# Reading a minibinder interface on signal peptidase I

A lone tryptophan, set in a loop near a histidine, marks this site on the target, signal peptidase I. The binder is a 91-residue miniprotein with a C-terminal tail.

Target: MEITPVKMLDLPQIMAIEKSGFSEAEAGSEAAYRERIEKLADTFLVARDGAVVLGFIVGPAVGARYIEDEMFVETPTNLPRGGHQLVFTLAVSPLARHQQIGSQLLTALAEKAQADGRTSMALTCLERLIPFYERNGFINQGVANSEHAGENWYNLEKVWD

Starting binder: MMSYEELVEELREVLRKMPGASPEEALKILRKAMKKAQKAMEENPFSEEEEKYVFELIELMLEIMAEMSKRADEEEEGNEDDWYYYVRARQ

The predicted pose of the binder on its target:
């Protein structure tokens, strides 16, 4: 298993993982993922076994500290350095469960963000996922201002130094 | 160097064989098919329509693999750390 930048040829497997883990109301479209591969390639990492995708993590590096709804409408352009790393999606293939893929992807993106001078990493998640992110060094910042899919979402933030 | 037509024939053969294979055999078949597809598309630019069809075949293979994996997991039942990590995606 290795973690590498995304390739466009990963798209069908990324879409399959996305559809397996999220409802239609929650899942990103193929068009959105093509745009993310094109615009966010530097911060779109894939865990793979050769050509087989096991999981992925993607999000923009921006001046904003937390996720904003507008970022899902129009994909931001990555800052070359500095700013904050955000995570739009972290997803693991059903074929690769129980291999710590989610934690390894979080670590890989955090290391890249630190190398690029970003000062934090942030995401939103459902309440049931808070313990997972806390084990990965995130701190619960409270309820996010979002009602996506009729759920309560929580801001989680990892800061380093 | 594999042409579009040769790749499609290969992927269709994979789709025929996967449902009858053991999960371990099916994964090996998928791994080989994905490596060939990646190499063929890197070496030969496919049209947008050709690329789309190849991607559709690959998605179908992954659906078959996911269904095979689901049946195996149903017998294990109770693996509590089945963690789909979700960050909002709004379209």
């Amino acid at each position: 298993m290795e973690i590498t930048p995304v390739k466009m040829l990963d798209l069908p497997q990324i879409m399959a993982i996305e559809k397996s883990g999220f409802s239609e109301a929650e899942a990103g479209s193929e068009a959105a993922y093509r745009e993310r591969i094109e615009k966010l390639a530097d911060t779109f990492l894939v865990a793979r076994d050769g050509a087989v995708v096991l999981g992925f993590i993607v999000g923009p590096a921006v001046g904003a500290r937390y996720i904003e709804d507008e970022m899902f409408v129009e994909t931001p352009t990555n800052l070359p350095r500095g700013g904050h790393q955000l995570v739009f999606t972290l997803a693991v293939s059903p074929l690769a469960r129980h291999q710590q893929i989610g934690s390894q992807l979080l670590t890989a993106l955090a290391e890249k963000a630190q190398a690029d001078g970003r000062t934090s990493m942030a995401l939103t998640c459902l309440e049931r996922l808070i313990p997972f992110y806390e084990r990965n060094g995130f701190i619960n910042q409270g309820v996010a201002n979002s009602e996506h899919a009729g759920e309560n979402w929580y801001n989680l933030e990892k800061v380093w130094d | 160097m594999m042409s579009y037509e040769e790749l499609v024939e290969e992927l269709r053969e994979v789709l025929r064989k996967m449902p009858g294979a053991s999960p371990e055999e099916a994964l090996k078949i998928l791994r080989k098919a994905m490596k060939k597809a990646q190499k063929a598309m890197e070496e030969n630019p496919f049209s947008e329509e050709e690329e789309k069809y190849v991607f559709e075949l690959i998605e179908l293979m992954l659906e078959i693999m996911a269904e095979m994996s689901k049946r195996a997991d149903e017998e294990e039942e109770g693996n509590e750390d089945d963690w789909y990590y979700y960050v909002r995606a709004r379209q």

Every structure here is modelled, and every effect on binding is a computed judgment of the interface, not a measurement.

Binder helices 2 and 3 initially lie against target L9, P12, A16 and V52, while the tail reaches target F22, H148 and W153. Mutations always refer to the binder. Each mutant is made from, and compared with, the best design so far, called the reference.

## M34A + Y85R

Binder M34, in helix 2, touches target A51, and tail residue Y85 lies against target L90, V92, G102 and F132. The calculation disfavors the mutant, and no reliable pose emerges. Burying a charge among nonpolar residues could be costly, as could shortening the methionine.

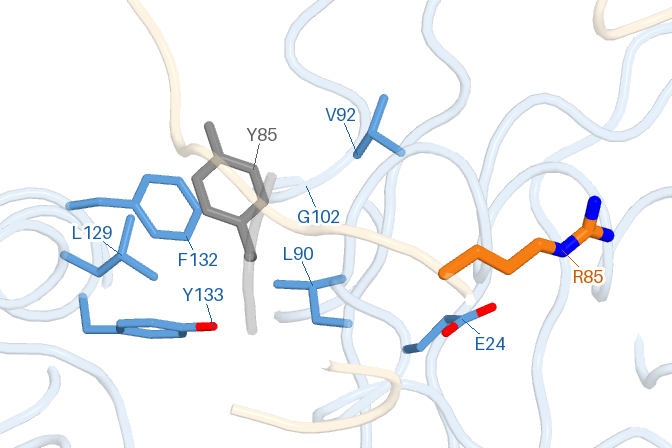
Y85R overlaid on the reference pose near target L90, V92 and F132, with the old side chain gray, the new orange and target residues blue. Only one of the repeated predictions is pictured each time, with dashes for its possible hydrogen bonds; the text goes by what most predictions agree on, which may be fewer bonds.

## Y86H + R88L

In the tail, Y86 contacts target F22, H148 and W153. Its neighbor R88 pairs with target D69, hydrogen-bonds to S146 and touches F72 and H148. The score is essentially unmoved. Histidine retains only target F22, while leucine meets F72, H148 and W153, so nonpolar packing may offset the lost polar bonds.

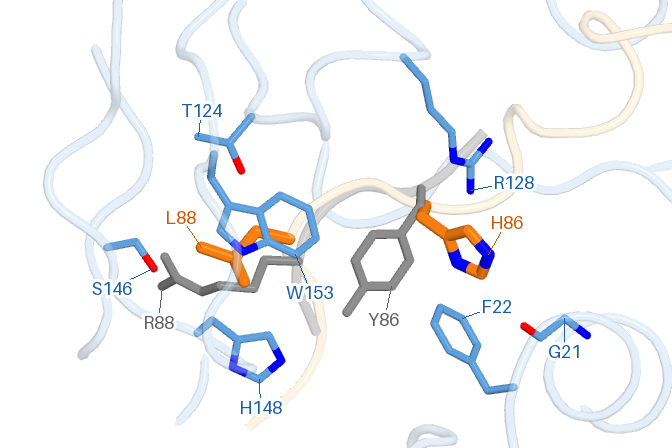
Y86H and R88L with target F22, S146, H148 and W153.

## A66L + A72E + V87Y

Neither helix 3 alanine has a steady partner, while the tail valine touches target V87, F88, T89 and L123. This mutant is predicted to strengthen binding greatly and becomes the reference.

Binder L66 now spans target A16, I17, P94 and L95. The tyrosine keeps valine's contacts, adds target T124 and C125, and hydrogen-bonds to the backbone of target V87. Binder E72 finds no steady partner, though nearby K70 gains a bond to the target's S20 backbone. Filling unused nonpolar surface plausibly explains the gain, but the credit cannot be divided.

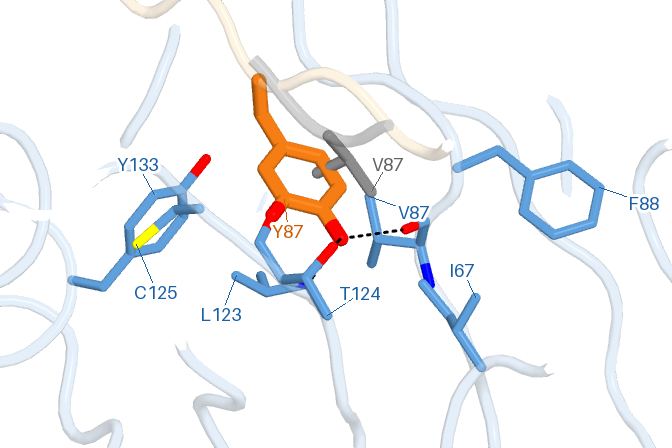
V87Y among target V87, F88, L123, T124 and C125.

## E59K + E76R

Both sit on helix 3: E59 touches target P12 and A16 and forms a salt bridge with K19, while E76 grazes target R97. By the score, the mutant is inferior. The lysine pairs with target E30, leaving K19 to binder E63, and the arginine has no steady contact. Binder E56 also ends up near the like-charged target E30, suggesting a poorer arrangement of charges overall.

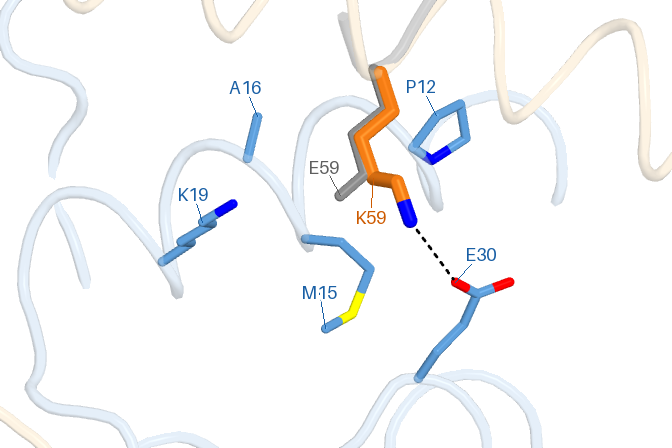
E59K beside target P12, K19 and E30.

## I58V + E59R

Binder I58, on helix 3, rests on target P12, next to the bridge between binder E59 and target K19. Binding is predicted to weaken sharply, and the model cannot place the binder with confidence. A second failure with a positive charge at 59 suggests that K19 prefers an acidic partner, although valine's shorter reach may contribute.

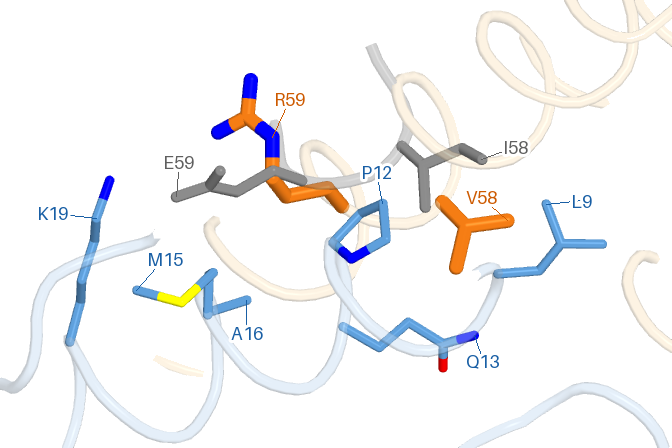
I58V and E59R with target P12, A16 and K19.

## D73M + Y85I

On helix 3, D73 forms a salt bridge with target R97, and the tail's Y85 now touches only target F132. The calculation favors this pair, which is carried forward. Methionine still lies against target R97, and isoleucine reaches target L90, F132 and Y133. The compact branched chain may fit this hydrophobic patch better, though neither mutation is tested alone.

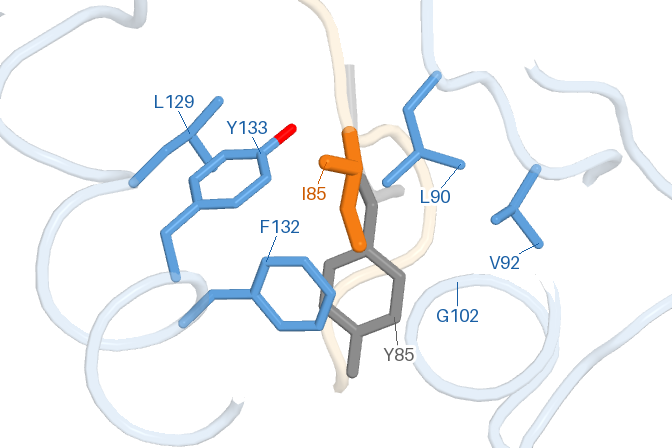
Y85I near target L90, F132 and Y133.

## L66A + I85F

Helix residue L66 covers target A16, I17, P94 and L95, and tail residue I85 meets target L90, F132 and Y133. The result is far inferior by the score, with no dependable pose. Alanine probably leaves the helix patch uncovered. However, the starting design docks with that alanine, so the phenylalanine or the combination may also matter.

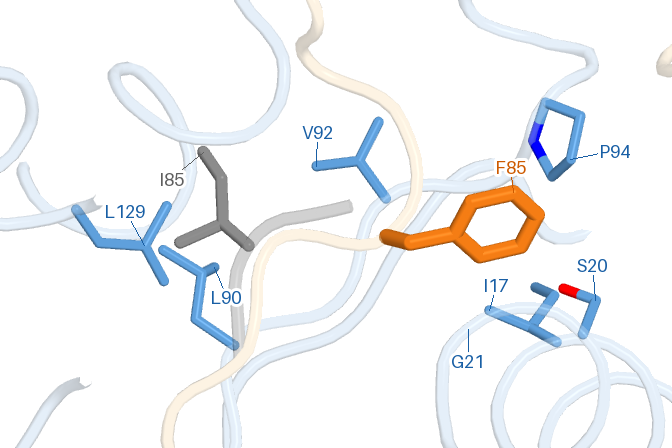
I85F overlaid on the reference pose near target L90, V92 and L129.

## D81E + I85N + R88L

All three lie in the tail. D81 has no steady partner, I85 occupies its hydrophobic patch, and R88 engages target D69, F72, S146 and H148. The calculation shows no real preference. Glutamate pairs with target R135, asparagine makes no lasting contact, and leucine touches target T89. The new bridge may compensate, or the contacts at 85 may be dispensable.

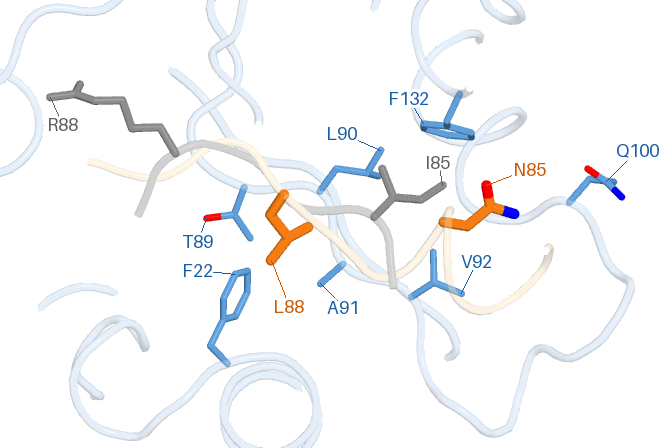
I85N and R88L near target T89, L90 and F132, with the old binder overlaid on the new pose.

## L62A + Q91N

Binder L62, on helix 3, contacts target Q13 and A16, while the terminal Q91 only brushes target A32 and F72. The mutant is superior by the score and takes over as the reference.

Alanine keeps target Q13, and asparagine lies against target H148 and hydrogen-bonds to it. Binder S69 and M73 gain contacts with target L95 and P94, respectively. A smaller residue at 62 may let the helix settle, while the new bond may steady the tail.

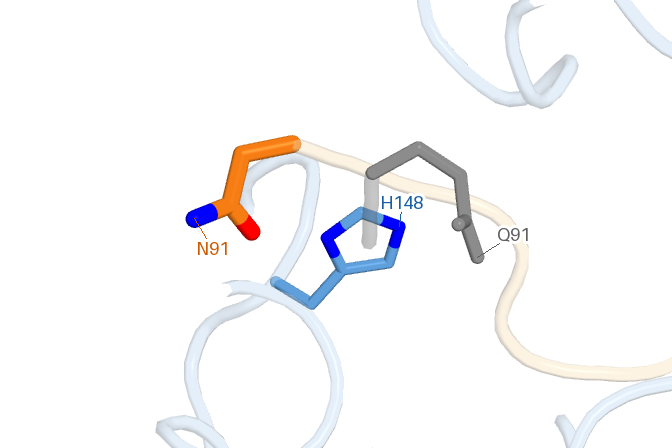
Q91N beside target H148, with the old binder overlaid on the new pose.

## M65Y + L66Q

These helix 3 neighbors share target L95, with L66 also covering A16, I17 and P94. Weaker binding is predicted. Tyrosine retains target L95, but glutamine keeps only A16 and P94, and binder L27 loses L95 too. A polar amide probably suits this patch poorly, consistent with the result for the L66A-containing mutant.

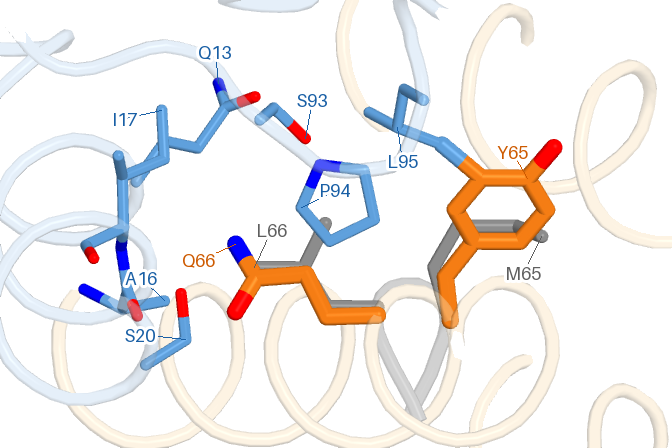
M65Y and L66Q with target A16, I17, P94 and L95.

## L27F + Y86F

In helix 2, L27 touches target L95. The tail's Y86 contacts target F22 and W153 and shares a backbone hydrogen bond with L90. Predicted binding hardly changes. Binder F27 adds target D49 and V52, whereas F86 touches G21 and F22 but loses W153 and the backbone bond. Gains and losses may cancel.

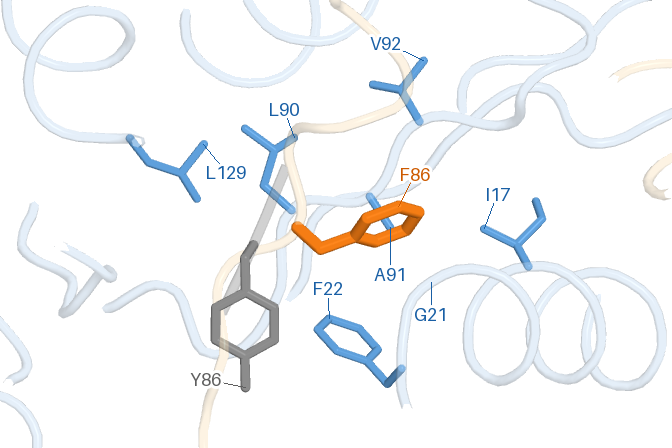
Y86F near target G21, F22 and L90.

## F55L + E63K

On helix 3, F55 spreads across target M8, L9, L11 and P12, and E63 touches target A16. The calculation strongly disfavors the mutant. Leucine holds only target P12, lysine scarcely reaches A16, and the bridge from binder E51 to target R34 disappears. The broad aromatic ring probably anchors this end of the helix, though the charge reversal could share the blame.

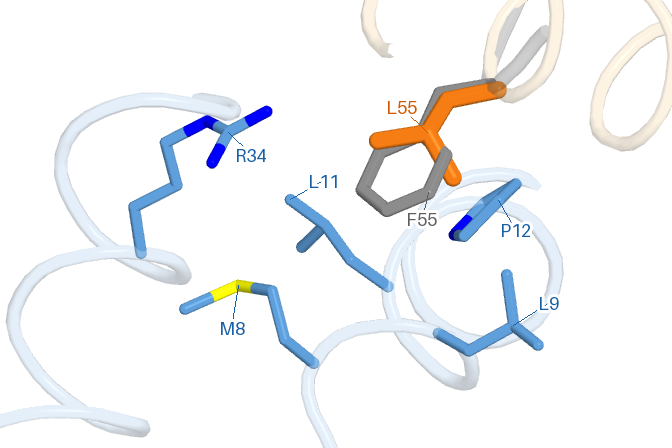
F55L with target M8, L9, L11 and P12.

## Q38E + S69A + A89S

Q38, in helix 2, touches target L9, and S69, in helix 3, meets target P94 and L95. The tail's A89 skims several target residues, including E26 and H148. The mutant scores level with the reference. Glutamate adds a salt bridge to target K7, alanine preserves both contacts, and serine remains marginal. The bridge may be too exposed to help.

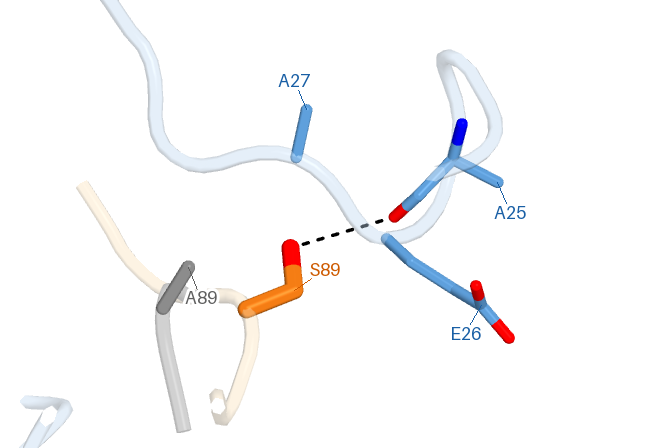
A89S near target A25, E26 and A27, with the old binder overlaid on the new pose.

## Q38E + E80P + A89S

Binder Q38 again starts on target L9, while in the tail E80 has no steady partner and A89 only glancing ones. The calculation neither favors nor disfavors the change. The bridge to target K7 recurs, proline stays unengaged, and residue 89 makes a backbone hydrogen bond to target H148. These contacts do not explain the lack of gain.

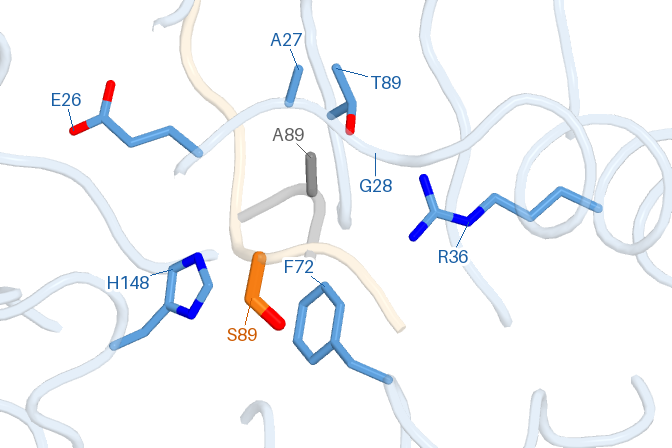
A89S among target E26, T89 and H148.

## R88L + A89S

Tail residue R88 pairs with target D69, bonds to S146 and the F88 backbone, and touches F72, H148 and W153. Binder A89 remains loosely engaged. Predicted binding stays about the same. Leucine contacts target F22, E26, H148 and W153, serine hydrogen-bonds to target T89, and binder R90 takes over D69. The tail seems able to exchange partners at little cost.

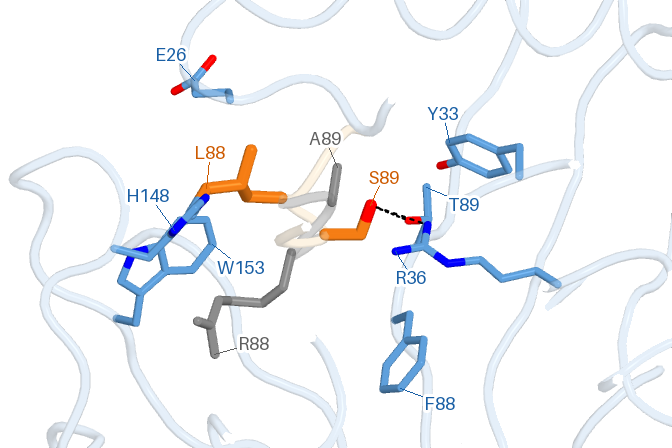
R88L and A89S with target E26, T89, H148 and W153.

## What the target wants

The best design comes from the L62A + Q91N mutant and also carries A66L + A72E + V87Y and D73M + Y85I. It is far superior to the start by the score, with a confidently modelled interface.

Final binder: MMSYEELVEELREVLRKMPGASPEEALKILRKAMKKAQKAMEENPFSEEEEKYVFELIELMAEIMLEMSKREMEEEEGNEDDWYIYYRARN

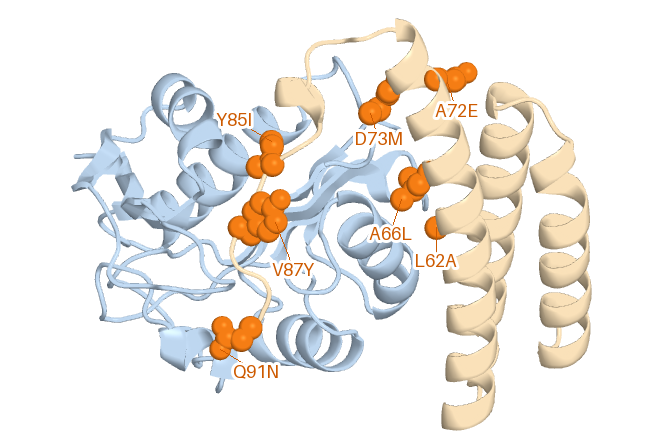
The final complex, with the target pale blue, the binder pale orange and side chains that differ from the start as orange spheres.

The predictions favor a largely nonpolar face on helix 3, although every inference rests on combined mutations. Keep a broad aromatic at binder 55 against target M8 through P12, isoleucine at 58, and leucine at 66 across target A16, I17, P94 and L95. A small residue at 62 and methionine at 73 fit alongside them. Acidic residues at 59, 72 and 76 complement target K19 and R97.

In the tail, the favored design has Y87 against target F22 and T89, and N91 bonded to target H148. It also retains I85, though without a steady contact in the final model. Positions 86, 88 and 89 tolerate the changes tried.

The calculations argue against positive charge at 59, and more tentatively at 63 and 85, against shrinking 55, and against a small or polar residue at 66. An extra peripheral salt bridge brings no evident predicted gain.